Side-chain changes in an antibody Fv modelled against a putative bacterial lipoprotein

The starting design was an antibody Fv that sat against a strand of its target, a putative periplasmic or secreted lipoprotein from bacteria. The third heavy-chain loop, CDR-H3, ran along that strand, while the light chain met neighbouring loops and a helix. All structures and outcomes described here were predicted by computation, and none was measured in an experiment.

Target sequence: MPKRYTSRELIKLAEEYGWELVSVKGDHHNFKHQESRFVVTIVHPQKDVPIGRAVNTVKKIKLEVK

Starting design: VH: QVQLQESGPGLVKPSETLSLTCTVSGGSIKYSYIYWGWIRQPPGKGLEWIGSINYSGRASYNPSLKSRVTISVDTSKNQFSLKMNSMTAADTAVYYCARETPIYDGYSGYYVSLFSAYWGQGTLVTVSS VL: QSALTQPPSVSGAPGQRVAISCTGSSANIGSITYVHWYQQLPRTAPKLLIYGSKYRPSGVPDRFSGSQSGTSASLVITGLQPEDEADYFCQSYYRGSGLHVFGTGTKVTVL

Computed backbone of the complex, before any changes:
Amino acid sequence: MPKRYTSRELIKLAEEYGWELVSVKGDHHNFKHQESRFVVTIVHPQKDVPIGRAVNTVKKIKLEVK
Amino acid sequence: QVQLQESGPGLVKPSETLSLTCTVSGGSIKYSYIYWGWIRQPPGKGLEWIGSINYSGRASYNPSLKSRVTISVDTSKNQFSLKMNSMTAADTAVYYCARETPIYDGYSGYYVSLFSAYWGQGTLVTVSS
Amino acid sequence: QSALTQPPSVSGAPGQRVAISCTGSSANIGSITYVHWYQQLPRTAPKLLIYGSKYRPSGVPDRFSGSQSGTSASLVITGLQPEDEADYFCQSYYRGSGLHVFGTGTKVTVL
């Protein structure tokens, strides 16, 4: 079973990997990293991030997606 | 981590022009979503927004200061600058530069607020003969 | 001028709750938007404490919280600690005028 994440945990993970908050739109928090072409968007607050979205988001945060 | 550092003269004569530069390190000024701001604080008093600019040179200013303020950006040096004409004793303050993060409402494409996520240490500018 | 109104000072004993209000000073300038809060320790630059009225950046203790109702906002500190003794400023944006405006500031004293 994949780990379940809160939005707070995803934001903390993003910050640990060097992602910076660059804009907010509603509850959508948008993060950028200089080594990635992606924008990582985290809906916050959210107590239980859907597993599919969390898995994809974690892969982008860890720079495991081209 | 992004760091900001103000530089410029600490003493300016009345009626002369203040020029300050903010050097950004640990990150790029070229992010299209980010704004860069100048804020000042007279000794023992509150904070006053001067103006903000993005990397493309689009600026906005405090209406009470707009006639004598220019903010500019130099992306090749990773810097942005403040020029304030006609300085008086009332302009004596600590001047801060800041990186500002926009908040947008829905689909309009316009921000409805900026918050200062990172601040420089500040530089005191005294206006005196 | 159009500064946001804050009480000049509030105080509390360690462990207590304090609240700081932030209110738009003029209805004729237009509506304010989100409210942000900054902590300023003596002789230091302000530090972001709350953004978007209610969001706490990483590294800010959860005893700090923010809320907003219309043109009025509040910062609440629970479990007051001696290191919370500082000046606190709110900030907002007047959409009609395009003005980013700070509050008058509140000194928090820990007794």

Binder residues carry the prefix H: or L: for the heavy or light chain and are numbered sequentially along each chain, not by an antibody scheme. Residues without a prefix belong to the target.

In CDR-H3, H:Arg99 formed a salt bridge with Glu20 and a hydrogen bond to the backbone of Leu21. H:Thr101 lay against Val22 and Ser23, H:Pro102 and H:Tyr104 made backbone hydrogen bonds with Val24, and H:Ile103 and H:Phe115 rested on its side chain. H:Ile34 of CDR-H1 covered Val22. L:Tyr51 and L:Tyr55 met His29, L:Ser58 hydrogen-bonded to Glu15, and L:Arg56 lay near the like charge of Arg8. Each variant was built on and compared with the best design so far, called the reference.

The first variant had serine in place of H:Gly27, valine in place of H:Ile103, phenylalanine in place of L:Tyr55 and aspartate in place of L:Pro57. By prediction, it may well bind the target less tightly than the reference. It could not be placed reliably on the target. L:Tyr55, in CDR-L2, had lain against His29 and His44 and hydrogen-bonded to the His44 backbone. Phenylalanine lacks a hydroxyl for such a bond, and valine offers Val24 less surface, but no single change could be blamed.

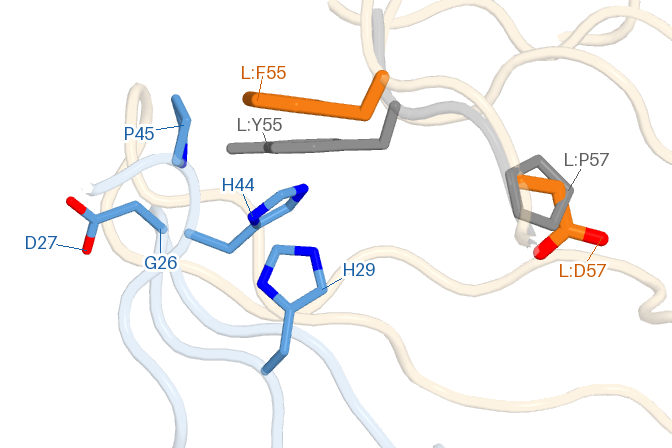
Phenylalanine in place of L:Tyr55 and aspartate in place of L:Pro57, laid onto the reference pose near His29 and His44, with old side chains gray, new ones orange and target residues blue. In every panel, a dashed line is a polar contact in that particular model; the text follows the consensus of the predictions, so the two can differ.

For the variant with valine in place of H:Pro102, leucine in place of H:Ile103, phenylalanine in place of L:Tyr51 and tryptophan in place of L:Tyr55, the predicted affinity declined sharply. Again no dependable binding position emerged. The framework residue L:Tyr51 lost the hydroxyl suited to bonding with His29, while replacing the proline may have loosened the backbone that paired with Val24. These effects were not separated.

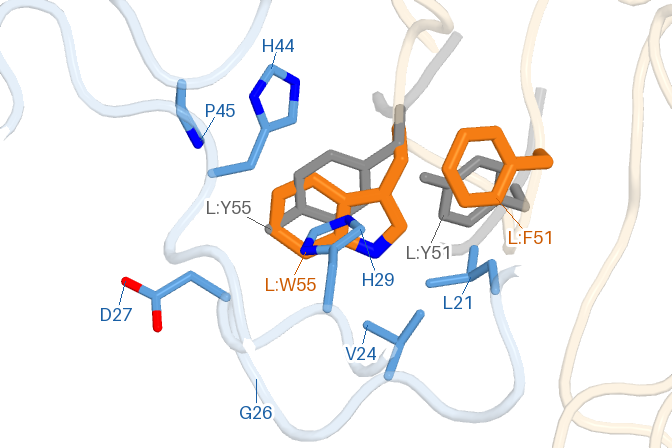
Tryptophan in place of L:Tyr55 and phenylalanine in place of L:Tyr51, near Leu21, His29 and His44.

In this model, alanine in place of H:Arg99 appeared to leave the binder much worse at binding the target. Alanine can neither pair with the charge of Glu20 nor reach the Leu21 backbone with a hydrogen-bond donor. The complex became uncertain after this change alone, suggesting that the arginine anchored CDR-H3.

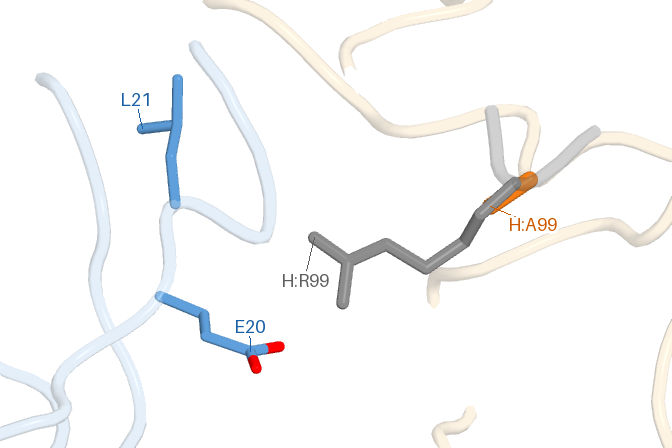
Alanine in place of H:Arg99, laid onto the reference pose beside Glu20 and Leu21.

The next variant combined alanine in place of H:Gly27, methionine in place of H:Ile34, methionine in place of H:Arg99 and arginine in place of H:Tyr107. It was predicted to bind far less tightly than the reference. No clear arrangement was found. Methionine keeps much of arginine's length without its charge, so the result agreed with a need for the Glu20 salt bridge, although the altered side chain over Val22 or the new positive charge near Lys25 could also have contributed.

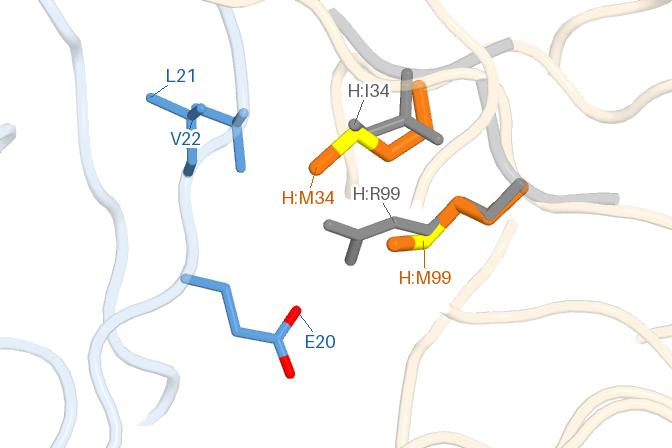
Methionines in place of H:Arg99 and H:Ile34, laid onto the reference pose by Glu20, Leu21 and Val22.

For the variant with valine in place of H:Thr101, the computed affinity fell steeply. Threonine had rested on Val22 and Ser23, and the variant had no trustworthy position on the target. Valine is almost the same shape, with a methyl for the hydroxyl, and the contacts did not explain so large an effect.

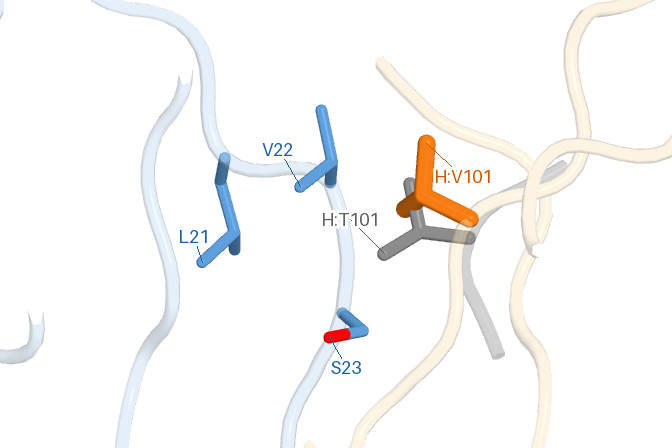
Valine in place of H:Thr101, laid onto the reference pose next to Leu21, Val22 and Ser23.

Leucine in place of H:Tyr104 appeared, in the model, to leave the binder better at binding the target. Like tyrosine, it lay against Lys25 and kept the backbone hydrogen bond with Val24, but it also contacted Ser23. The compact, branched side chain probably fitted this stretch of strand more closely than the ring did. This variant became the reference.

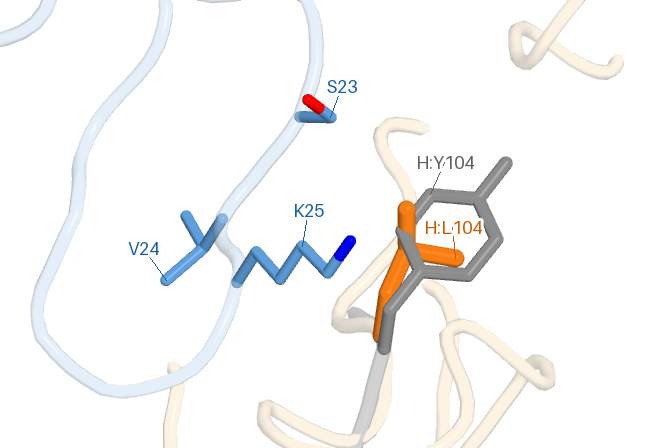
Leucine in place of H:Tyr104, beside Ser23, Val24 and Lys25.

Taken alone, serine in place of H:Ile34 gave a variant that, as modelled, may well bind less tightly than the reference. Isoleucine had covered Val22, whereas the small, polar serine made no lasting contact. A new hydrogen bond from L:Tyr55 to Asp27 evidently did not make up for the lost nonpolar packing.

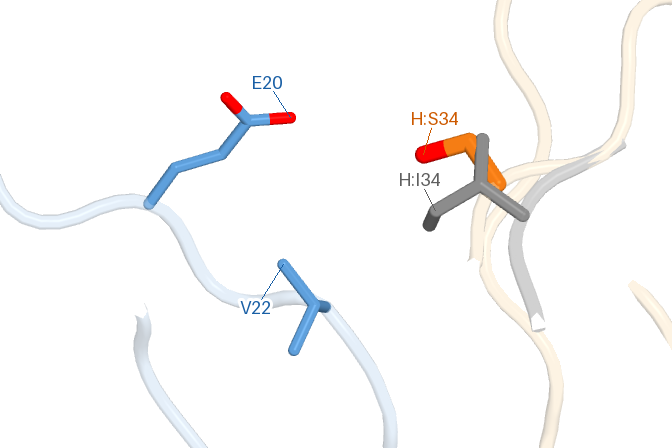
Serine in place of H:Ile34, near Glu20 and Val22.

For the variant with alanine in place of H:Gly27, aspartate in place of H:Tyr33, glutamate in place of H:Ile103 and asparagine in place of H:Asp105, the predicted affinity declined greatly. H:Ala27, H:Asp33 and H:Asn105 only grazed the target, like the residues they replaced. H:Glu103 pressed against Val24, which isoleucine had only brushed in this reference. A carboxylate beside a nonpolar side chain may have been costly, but that change was not isolated.

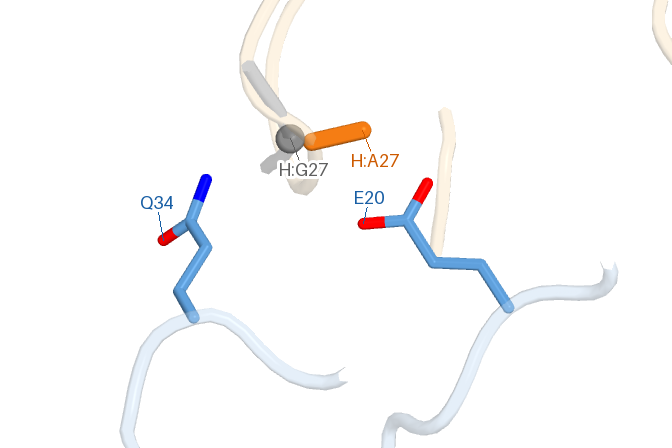
Alanine in place of H:Gly27, near Glu20 and Gln34.

In this model, phenylalanine in place of H:Thr101 left the binder apparently much worse at binding. In the current reference, threonine lay against Leu21 and Val22, and with phenylalanine the complex could no longer be modelled with confidence. The ring was plausibly too large for a position so close to the strand.

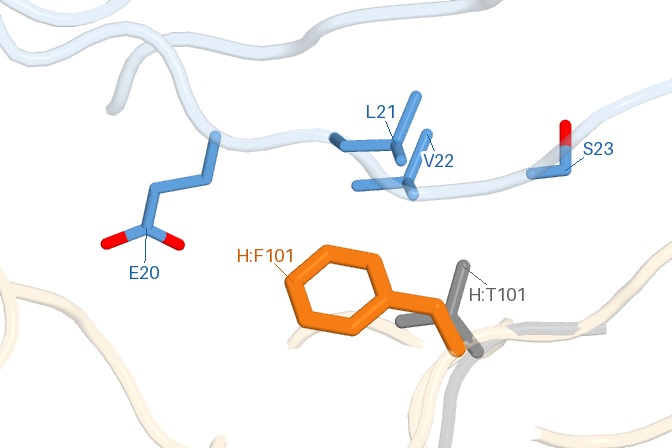
Phenylalanine in place of H:Thr101, by the strand from Glu20 to Ser23.

Taken alone, glutamate in place of H:Tyr33 gave a variant expected to bind far more tightly than the reference. The CDR-H1 tyrosine had only skimmed Val22. Glutamate lay against Val22 and Lys32 and formed a salt bridge with the lysine, a good match for a side chain with a short hydrocarbon stem and a charged tip. The rest of the loop engaged more too: H:Ser28 met Gln34, and H:Tyr31 gained contact with Glu20 and a hydrogen bond to the Gln34 backbone. Although L:Tyr51 lost contact with Leu21, this variant became the reference.

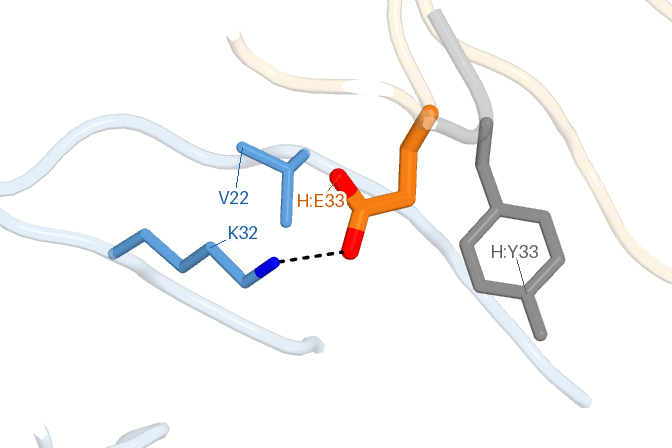
Glutamate in place of H:Tyr33, beside Val22 and Lys32.

For the variant with proline in place of H:Gly106, the modelled affinity dropped sharply. Glycine had been in marginal contact with Lys25. The variant bound in a different orientation, with the proline backbone hydrogen-bonded to Arg8 in the helix. Proline restricts the backbone and may have reshaped CDR-H3 in this background.

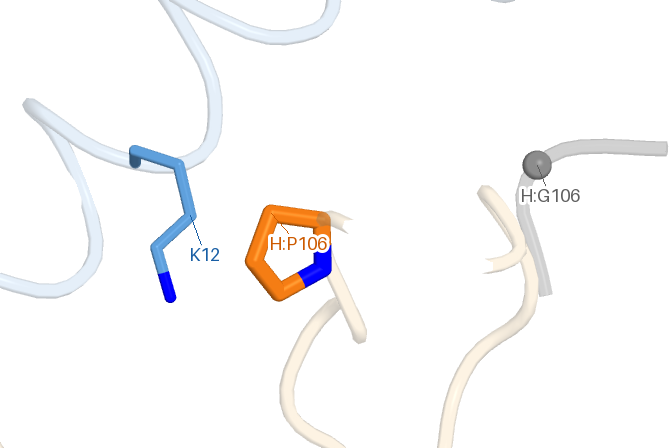
Proline in place of H:Gly106 near Lys12, with the previous binder laid onto the new pose.

In this model, isoleucine in place of H:Tyr111 appeared to leave the binder no better or worse at binding the target. Neither side chain at this CDR-H3 position made sustained contact, which probably explains the indifference. H:Val2 gained contact with Glu20, but the change was not kept.

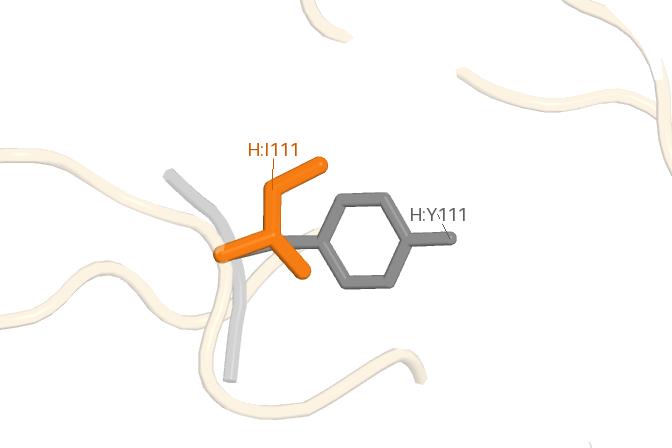
Isoleucine in place of H:Tyr111, with no target residue close enough to be drawn.

Another variant carried serine in place of H:Gly27, tyrosine in place of H:Ser28, leucine in place of H:Pro102 and alanine in place of H:Ile103. By prediction, it may well bind much less tightly than the reference. H:Ser27 gained a hydrogen bond to Glu20, H:Tyr28 still met Gln34, and H:Leu102 kept the proline's contacts with Ser23 and Val24. Elsewhere, contacts were traded, with H:Tyr31 leaving Glu20 and H:Leu104 leaving Ser23 as others formed. These shifts did not account for the size of the decline, though the loop may have missed proline's rigidity.

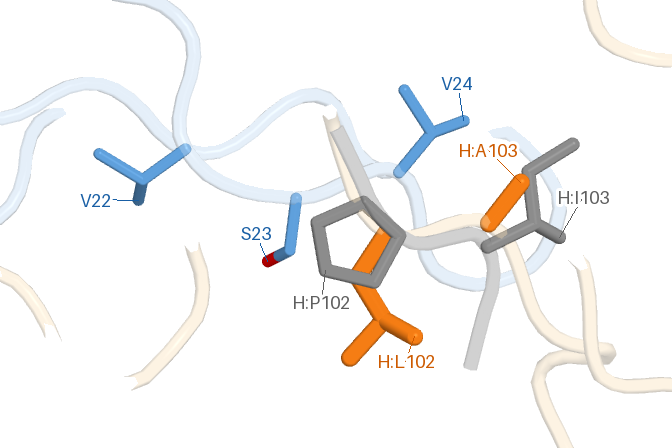
Leucine in place of H:Pro102 and alanine in place of H:Ile103, along Val22, Ser23 and Val24.

For the variant with proline in place of H:Tyr31, the predicted affinity declined. Tyrosine had spanned Glu20, Val22 and Lys32 and hydrogen-bonded to the Gln34 backbone, whereas proline only brushed Val22. The position seemed to need the reach and polar tip of the larger residue.

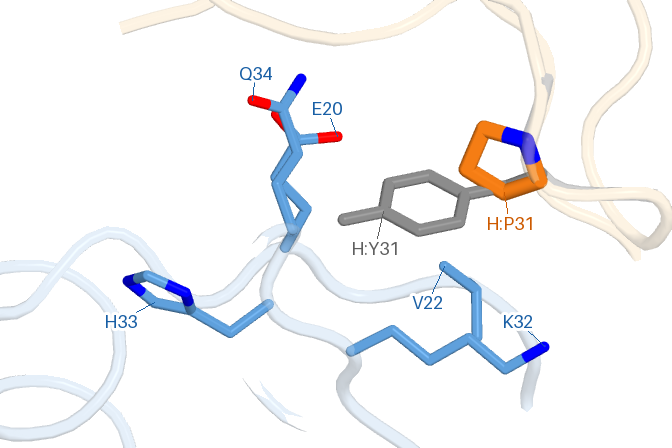
Proline in place of H:Tyr31, near Glu20, Val22, Lys32 and Gln34.

Histidine in place of H:Thr101 appeared, in the model, to leave the binder far worse at binding. It kept threonine's contact with Leu21 but not with Val22, and H:Phe115 came away from Val24. As with phenylalanine, a ring here probably prevented CDR-H3 from seating closely.

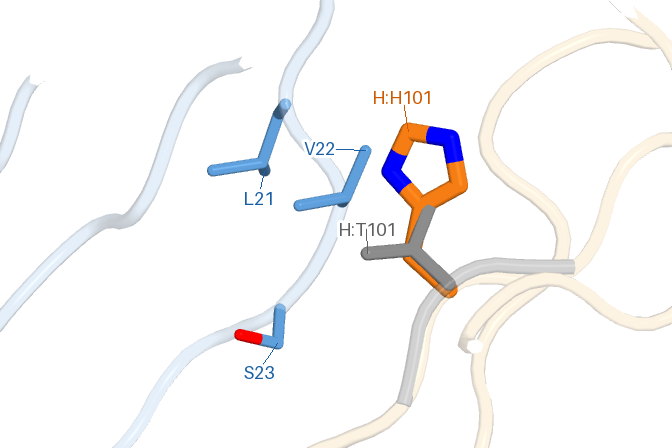
Histidine in place of H:Thr101, beside Leu21, Val22 and Ser23.

Taken alone, aspartate in place of H:Glu33 gave a variant predicted to bind less tightly than the reference. The charge was unchanged, yet the Lys32 salt bridge and the contact with Val22 both disappeared, presumably because aspartate is one methylene shorter. H:Ser28 also left Gln34, H:Tyr31 left Glu20 and L:Arg56 lost a backbone hydrogen bond to Arg8, while L:Tyr51 regained Leu21.

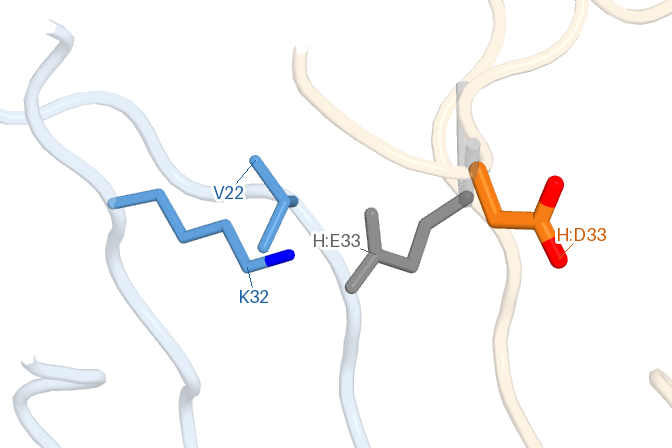
Aspartate in place of H:Glu33, near Val22 and Lys32.

For the variant with valine in place of H:Thr101, proline in place of H:Gly106, methionine in place of H:Ser116 and serine in place of H:Ala117, the computed affinity improved. Valine kept threonine's contacts with Leu21 and Val22 and added Ser23, proline skimmed Lys25 and Gly26, and H:Val2 met Glu20. H:116 and H:117 had no stable target contact before or after. Both the valine and the proline had been strongly unfavorable alone in earlier references, so their effects evidently depended on the surrounding sequence, and no single change could be credited. All four were carried into the new reference.

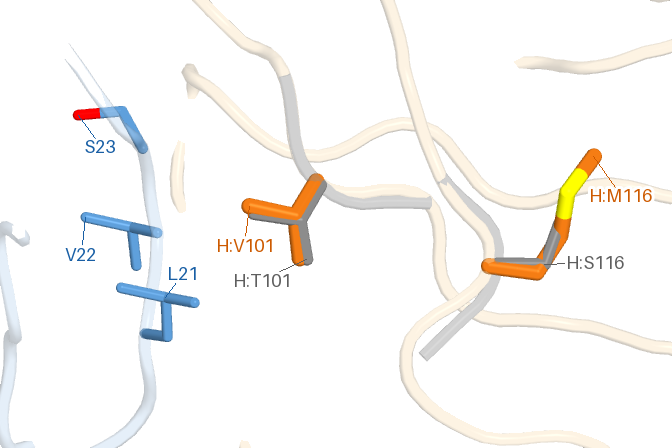
Valine in place of H:Thr101 and methionine in place of H:Ser116, shown with Leu21, Val22 and Ser23.

In this model, proline in place of H:Ser28, alanine in place of H:Tyr31, arginine in place of H:Leu104 and leucine in place of H:Asp105 together appeared to leave the binder much worse at binding. No reliable complex was obtained. Proline lacks a backbone NH to donate to Glu20, where H:Ser28 had made a backbone hydrogen bond, and alanine cannot cover the patch that tyrosine did. Arginine for leucine and the loss of aspartate also made the loop more positive beside Lys25. Any of these could have contributed.

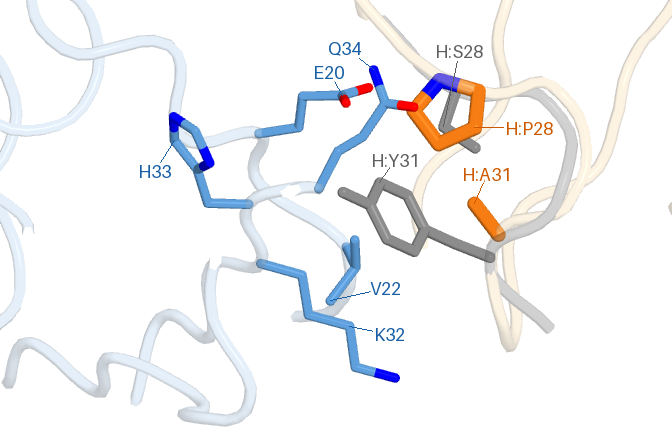
Alanine in place of H:Tyr31 and proline in place of H:Ser28, laid onto the reference pose near Glu20, Val22, Lys32 and Gln34.

The best design overall carried H:Glu33, H:Val101, H:Leu104, H:Pro106, H:Met116 and H:Ser117, with the light chain unchanged. It was predicted to bind far better than the starting design, and its interface was modelled with confidence.

Final design: VH: QVQLQESGPGLVKPSETLSLTCTVSGGSIKYSEIYWGWIRQPPGKGLEWIGSINYSGRASYNPSLKSRVTISVDTSKNQFSLKMNSMTAADTAVYYCAREVPILDPYSGYYVSLFMSYWGQGTLVTVSS VL: QSALTQPPSVSGAPGQRVAISCTGSSANIGSITYVHWYQQLPRTAPKLLIYGSKYRPSGVPDRFSGSQSGTSASLVITGLQPEDEADYFCQSYYRGSGLHVFGTGTKVTVL

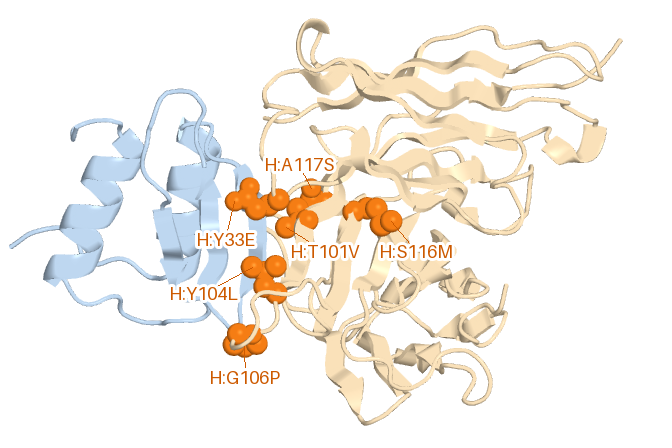
The whole final complex, with the target pale blue, the binder pale orange and the side chains that differ from the start as orange spheres.

The predictions favored a binder that followed the strand from Glu20 to Lys25 and met the nearby charges with side chains long enough to reach them: arginine at H:99 for Glu20 and glutamate at H:33 for Lys32. Around Val22 they favored isoleucine at H:34, tyrosine at H:31 and a small branched residue at H:101, where valine helped only as part of a combination. Leucine was preferred to tyrosine at H:104, which joined H:Pro102 in backbone pairing with Val24. H:Pro102 and the light-chain tyrosines at His29 and His44 were retained, although they were only ever changed in groups. The predictions disfavored removing the arginine at H:99, shortening the side chains at H:31, H:33 or H:34, placing a ring at H:101, and introducing proline at H:106 on its own.